# Substitutions in a minibinder against an HTH hxlR-type protein

Our target was an HTH hxlR-type domain-containing protein: METMESCEVDTALEILVGKWKHKILFQLMTHDVMRFNELKRAIPGITQKMLTSQLRELESHDIVERKVYPQIPPKVEYSISEYGKSLQPVLDAMHEWGKNHTDHLNRTYAETNEQS

The minibinder started from this sequence: SAREIMDEMRADADPEERAVLDRARARAEREFRAHGGSSGESESESKSILSWYDLYVEEYFGNQ

Backbone model:
Amino acid sequence: METMESCEVDTALEILVGKWKHKILFQLMTHDVMRFNELKRAIPGITQKMLTSQLRELESHDIVERKVYPQIPPKVEYSISEYGKSLQPVLDAMHEWGKNHTDHLNRTYAETNEQS
Amino acid sequence: SAREIMDEMRADADPEERAVLDRARARAEREFRAHGGSSGESESESKSILSWYDLYVEEYFGNQ
Repeated sequence: METMESCEVDTALEILVGKWKHKILFQLMTHDVMRFNELKRAIPGITQKMLTSQLRELESHDIVERKVYPQIPPKVEYSISEYGKSLQPVLDAMHEWGKNHTDHLNRTYAETNEQS
Repeated sequence: SAREIMDEMRADADPEERAVLDRARARAEREFRAHGGSSGESESESKSILSWYDLYVEEYFGNQ
């Protein structure tokens, strides 16, 4: 059962699996540039520790850029890298499939309720 | 205010994370004062303290 498809999906899932990375990416794709506290406030339930960890992972994969401006006080900005923009179609497809799946389950449970 | 925001973040954090947040807060307040800050109660001073705070939070959690 080993295939190139199987290995490459695992690579993508390392980036996209979990509660947080896709939400971070959505925010940065929507707002172009954001600061740490703006991201924290835009993503309900994420802790500062988790946000830091997720951002560092995304940065290490060259998906998110972290720009530090050595002014007083310092300014740190996060944005989607040029390479990271290539994830947009993937996230859009996941979103569309998820919506269709939810619609499918709603129709299935509506039919079950009518029979009972 | 910066104080209210940092207090809220601390209250929501696990005990281990609180120690890190306390270190980041203390360092942020020191840097704010070292660069001419006073009480940190104005909106401008609150933004300044929070800029240092966020930087140190990221540094401490990012180095783990």

Every structure and binding outcome here was computed, and none was measured in an experiment.

## E to Y at position 58

Let's begin in the binder's third helix, with E to Y at position 58. E58 lay against target F36 and Y78, formed a salt bridge with R66, and had a hydrogen bond to Y78 and a backbone hydrogen bond with R56. Predicted binding after the substitution was weaker. The mutant could not be placed reliably, though losing an acid beside arginines was a plausible cause. The starting sequence remained our working design.

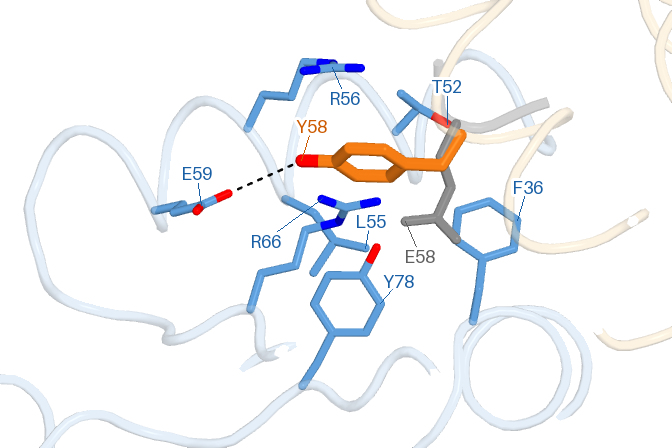
E to Y at position 58, old side chain gray and new orange, with target residues including F36, R56, R66 and Y78 in blue. Here and below, any dashes link polar atoms that lie close in one sampled model; some don't hold up in repeat predictions, and the text doesn't count them.

## S to I at position 48, G to L at position 62

This mutant paired S to I at position 48 with G to L at position 62, both in helix 3. S48 rested on target P73, while G62 grazed T52 and R56. The predicted outcome was a large loss of binding. No dependable structure emerged, and neither substitution could be blamed alone.

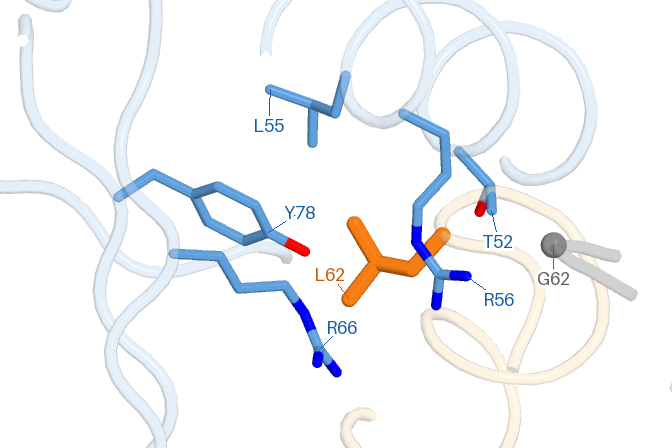
G to L at position 62, overlaid on the working design's pose, near target T52 and R56.

## L to H at position 21, F to L at position 61

Next came L to H at position 21, in helix 2, with F to L at position 61, in helix 3. Both original residues touched target Q48, and F61 also met K49 and T52. Modelled engagement of the target waned sharply, leaving the pose uncertain. Either substitution might have spoiled the packing around Q48.

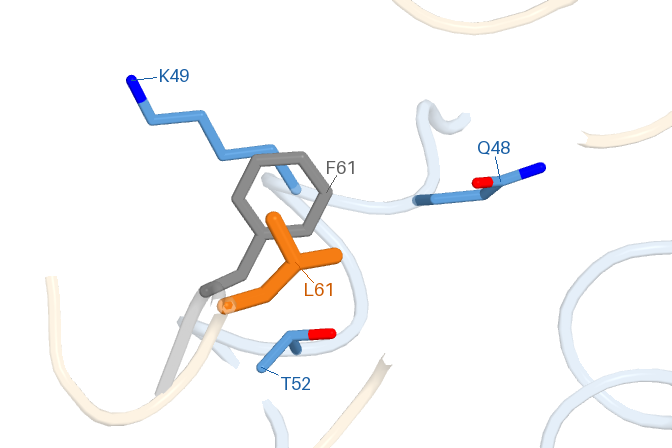
F to L at position 61, with target Q48, K49 and T52.

## E to Y at position 17

In helix 2, E to Y at position 17 replaced a residue lying against target K49. Binding afterward was predicted to be much weaker. There was no trustworthy pose to inspect, but the lysine may have favored a negatively charged neighbor.

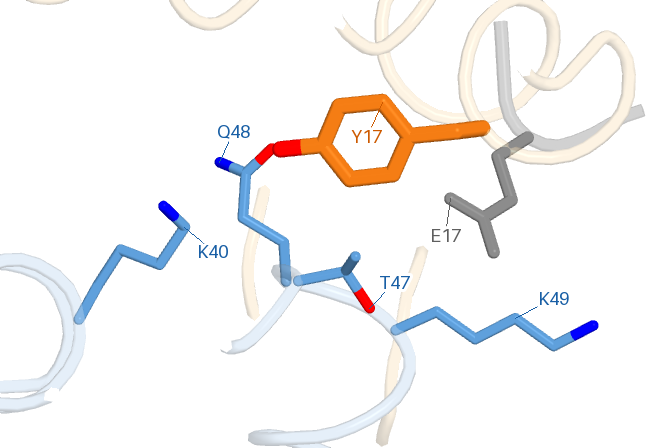
E to Y at position 17, overlaid on the working design's pose, near target Q48 and K49.

## G to Q at position 62

G to Q at position 62 added a polar side chain where glycine had only brushed target T52 and R56. The computed outcome was a loss of binding. Glutamine's contact was just as faint, so it apparently brought bulk without useful packing.

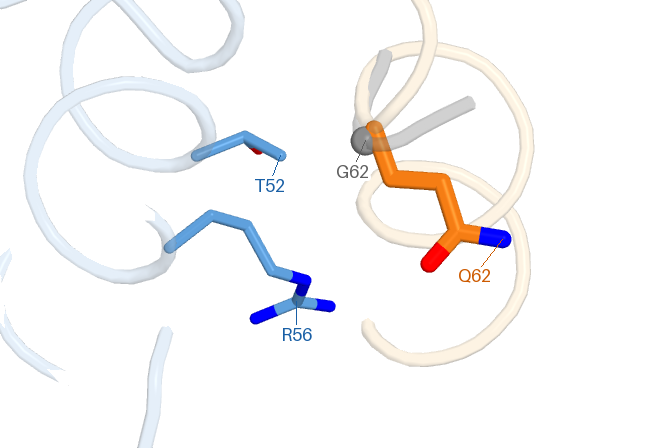
G to Q at position 62, beside target T52 and R56.

## I to R at position 5

Over in helix 1, I to R at position 5 changed a residue that just reached target R41. Predicted engagement fell steeply. The mutant had no reliable placement, and repulsion between the arginines was one possible reason.

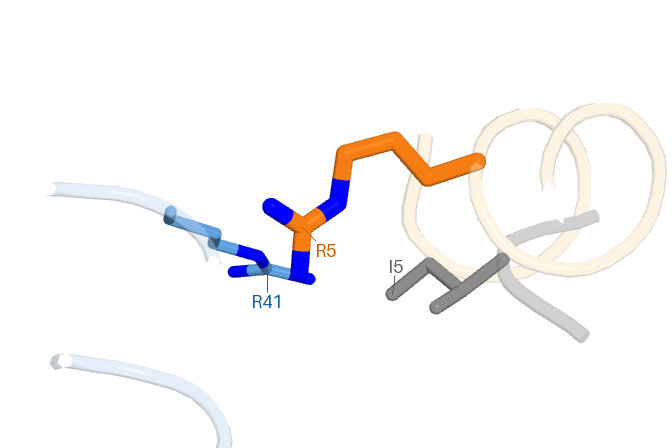
I to R at position 5, overlaid on the working design's pose, near target R41.

## L to Y at position 55

Back in the binder's third helix, L to Y at position 55 replaced a leucine resting on target P74. Predicted binding after this substitution was stronger. Tyrosine kept the same partner, and aromatic rings often stack well on proline, which may explain the gain. This mutant became the working design.

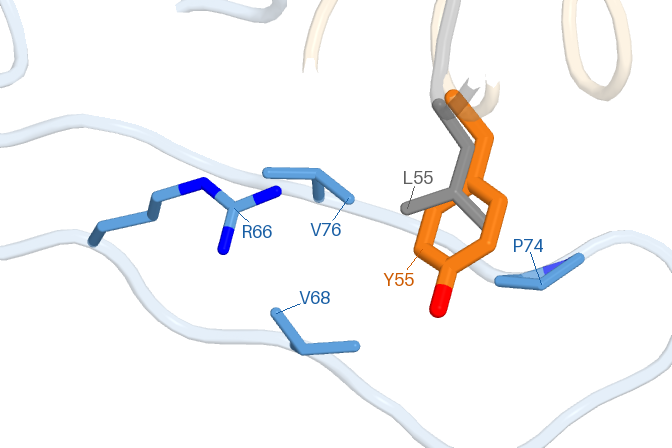
L to Y at position 55, with target R66, V68, P74 and V76.

## G to Q at position 62, alongside Y55

With Y55 in place, G to Q at position 62 came up again, where glycine still skimmed target T52 and R56. The outcome was a large predicted loss of binding. Glutamine grazed only T52, and binder E58 lost its backbone hydrogen bond with R56. The polar side chain seemed to offer nothing in return.

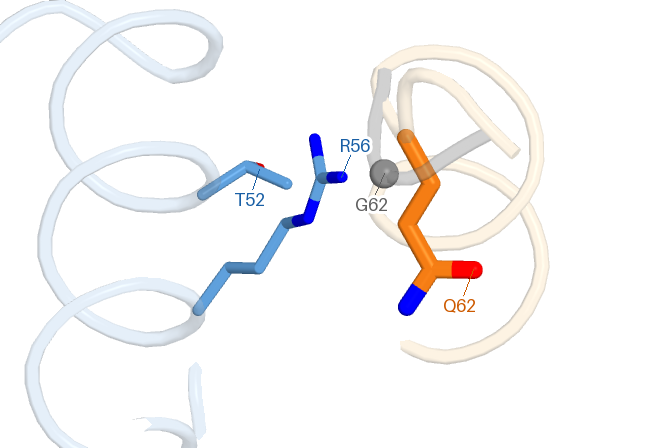
G to Q at position 62, with target T52 and R56.

## E to K at position 58

E to K at position 58 reversed the charge of the residue contacting target F36, R56, R66 and Y78. Modelled engagement dropped markedly, and no convincing pose was found. Lysine was probably a poor match for those arginines.

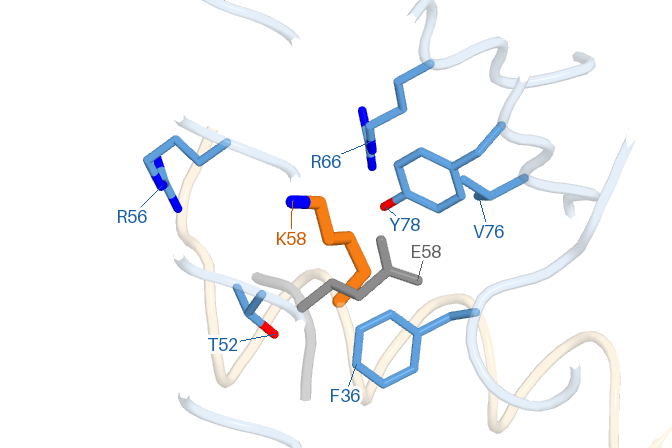
E to K at position 58, among target F36, R56, R66 and Y78.

## E to Y at position 58, alongside Y55

E to Y at position 58 then returned, removing the glutamate that bridged to target R66 and hydrogen-bonded to Y78. Binding was predicted to be weaker. Tyrosine packed against target T52, R56, R66 and Y78, kept the backbone bond with R56, and hydrogen-bonded to target E59. All that apparently failed to make up for the missing acid.

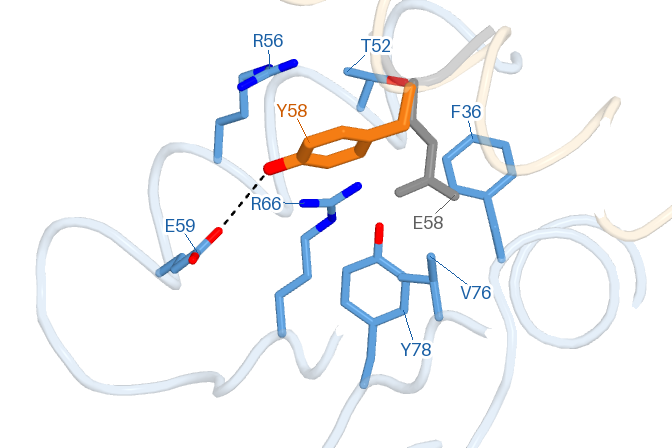
E to Y at position 58, with target T52, R56, E59, R66 and Y78.

## L to I at position 21

L to I at position 21 moved a branch in the side chain touching target Q48. The computed outcome was a gain in binding. Isoleucine still met Q48, while binder I5 and M9 now packed against target R41, and M9 gained a backbone hydrogen bond with Q48. Perhaps the new shape let helix 1 settle closer. I21 joined Y55 in the working design.

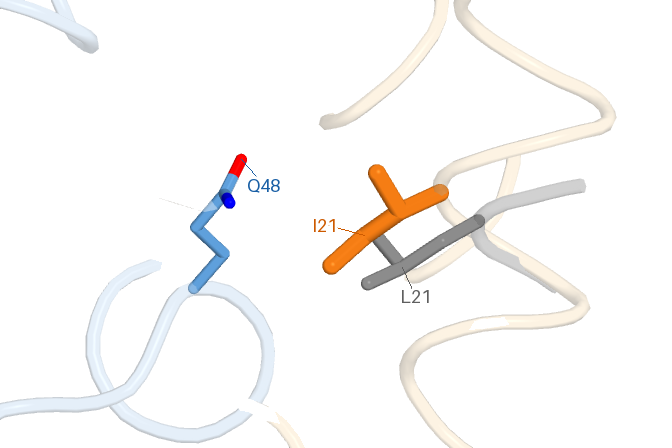
L to I at position 21, beside target Q48.

## K to D at position 47, G to L at position 62

This mutant combined K to D at position 47 with G to L at position 62, both in helix 3. K47 had no consistent target partner, and G62 hardly reached target T52 and R56. Predicted engagement intensified.

D47 formed a salt bridge with target R35, and L62 packed against T52 and R56, although binder E58 lost its backbone bond with R56. Better charge matching, added nonpolar contact, or both could have helped. Both substitutions entered the working design, even though L62 had earlier been part of a losing pair.

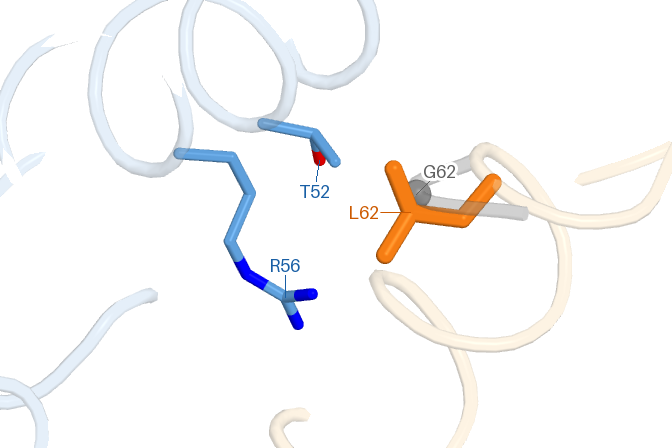
G to L at position 62, beside target T52 and R56.

## D to I at position 54

D to I at position 54 altered a helix 3 residue that touched target F36 and N37 and hydrogen-bonded to N37's side chain and backbone. Predicted binding afterward was far weaker. Isoleucine kept the packing but lost those bonds, a likely cause. Helix 1 also gave up packing against target K40 and R41, with binder M9 meeting F36 and Q48 instead.

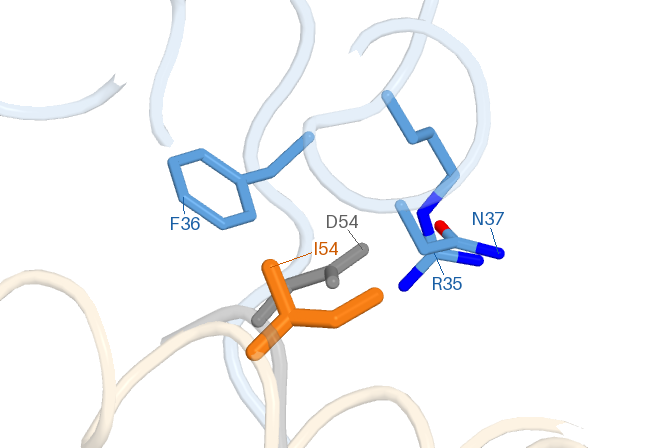
D to I at position 54, with target R35, F36 and N37.

## I to D at position 5

I to D at position 5 put an acid where isoleucine now leaned on target R41. The modelled outcome was a large loss of binding. Aspartate did form a salt bridge with R41, but binder M9 lost its R41 contact and backbone bond with target Q48, even as M9 and V57 gained packing against Q48. Since both charges had fared badly here, nonpolar packing probably mattered more.

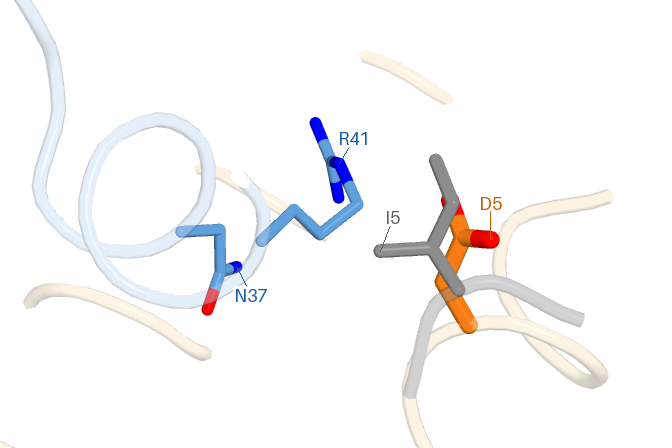
I to D at position 5, near target N37 and R41.

## D to S at position 12, H to Y at position 35

D to S at position 12, in a loop, came with H to Y at position 35, in helix 2. D12 had a salt bridge with target K40, and H35 touched I72. Computed engagement waned. Serine hydrogen-bonded to K40, tyrosine stayed on I72, and binder M9 added packing against Q48. Losing the salt bridge may have hurt, but the substitutions were never separated.

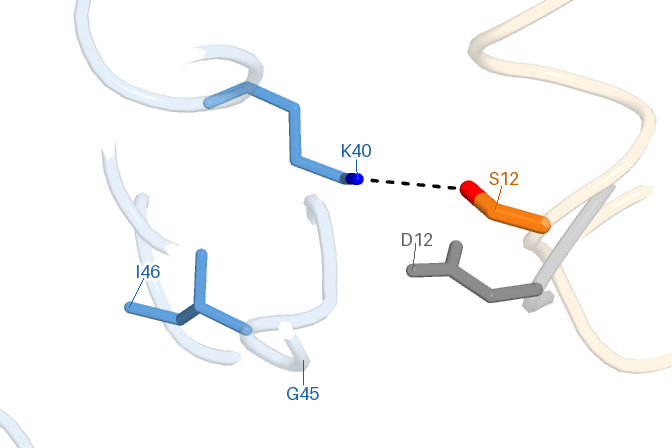
D to S at position 12, with target K40, G45 and I46.

## M to Y at position 9

M to Y at position 9 replaced the helix 1 residue that lay across target N37, K40 and R41 and had a backbone bond with Q48. Binding was predicted to be much weaker. Tyrosine packed only against K40 and Q48, and binder I5, D12 and I21 lost their respective contacts with R41, K40 and Q48. A rigid ring presumably could not fit where flexible methionine had.

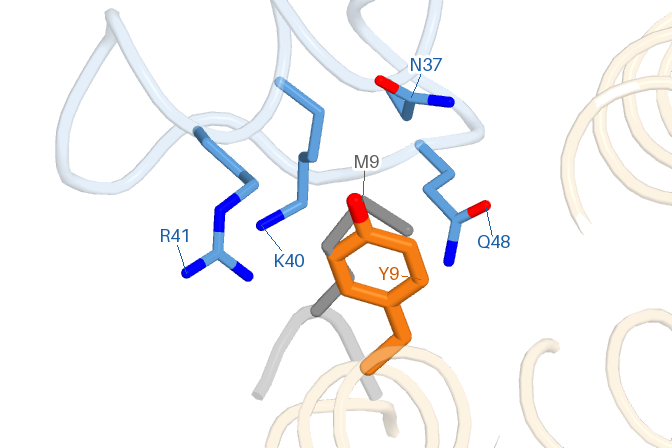
M to Y at position 9, among target N37, K40, R41 and Q48.

## D to L at position 47

D to L at position 47 removed the acid paired with target R35. The predicted outcome was no real change in binding, and the working design kept D47. Leucine found no lasting partner, and binder W52 lost touch with target I72. The salt bridge thus seemed dispensable, hinting that the earlier paired gain came from L62 or from removing K47.

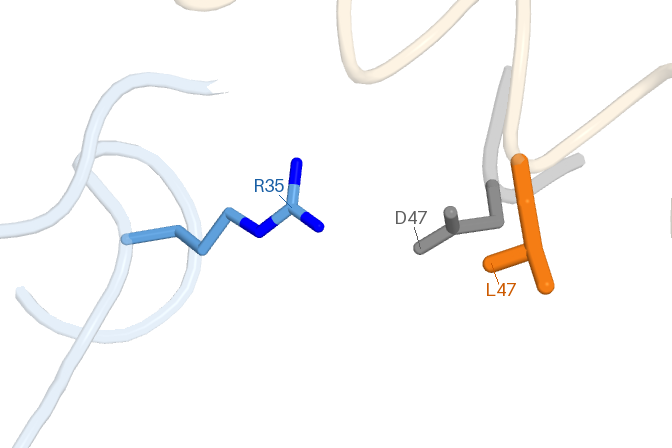
D to L at position 47, near target R35.

## Y to Q at position 53

Y to Q at position 53 shortened a helix 3 side chain hydrogen-bonded to target Q48. Modelled engagement waned greatly. Glutamine made no stable target contact, and binder M9 came away from R41. Although glutamine can form hydrogen bonds, it probably lacked tyrosine's reach or supporting bulk.

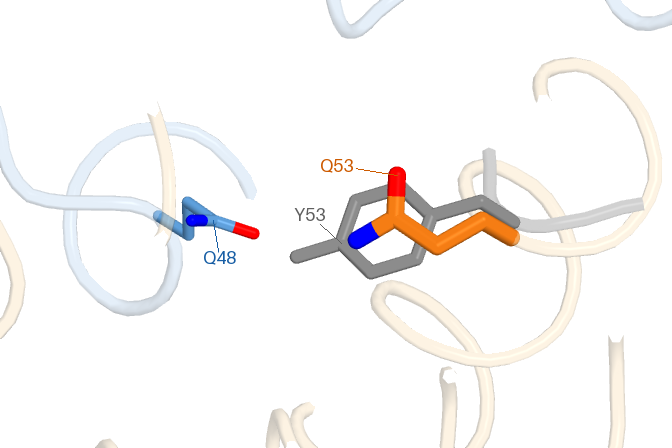
Y to Q at position 53, near target Q48.

## W to L at position 52

Next door, W to L at position 52 replaced a ring spanning target I72, P73 and P74. Predicted binding after the substitution was weaker. Leucine reached only P73, and binder S51 lost its packing there, though M9 and V57 gained some against target Q48. This nonpolar loop seemed to prefer tryptophan's broad face.

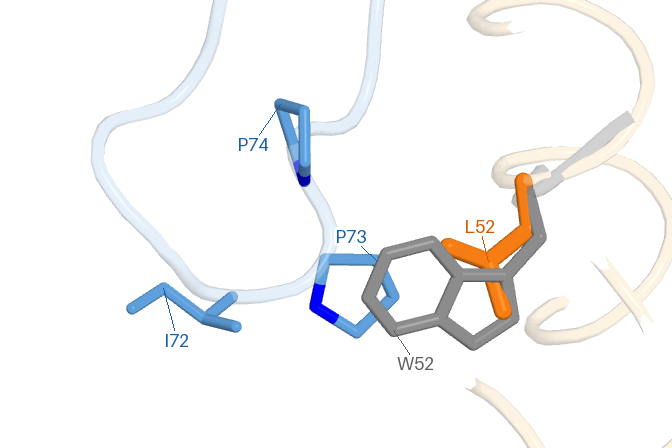
W to L at position 52, with target I72, P73 and P74.

## What this target wanted from a binder

The best design carried L to I at position 21, K to D at position 47, L to Y at position 55 and G to L at position 62. Its predicted binding was far better than the starting design's, and its interface was modelled with confidence.

Its sequence was: SAREIMDEMRADADPEERAVIDRARARAEREFRAHGGSSGESESESDSILSWYDYYVEEYFLNQ

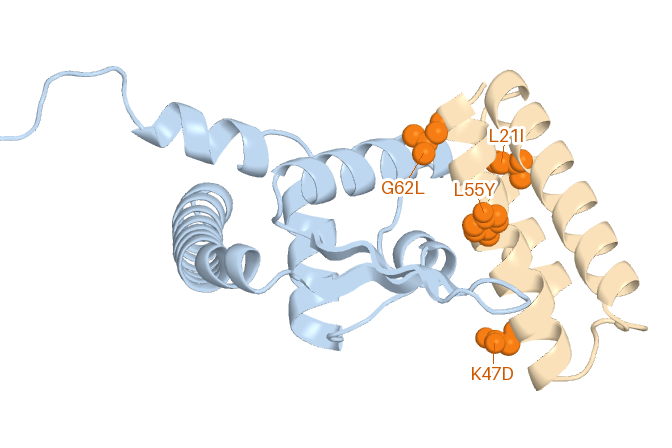
The final complex, with the target pale blue, the binder pale orange and side chains differing from the start as orange spheres.

So what did the predictions favor? Binder helix 3 carried most of the interface. It did best with aromatics at 52 and 55 against the target's proline loop, tyrosine at 53 reaching Q48, aspartate at 54 bonding to N37, and glutamate at 58 near R56, R66 and Y78. Nonpolar F61 and L62 covered the area around target T52, though neither was tested alone.

Elsewhere, the predictions favored isoleucine at 5 and 21 and flexible methionine at 9, packed along target K40, R41 and Q48. They also favored an acid at 17 beside K49 and, less certainly, at 12 beside K40.

They argued against either charge at 5, tyrosine at 9 or 17, smaller side chains at 52 or 53, losing the acids at 54 or 58, and glutamine at 62. Even on this positively charged surface, a new salt bridge did not guarantee better predicted binding.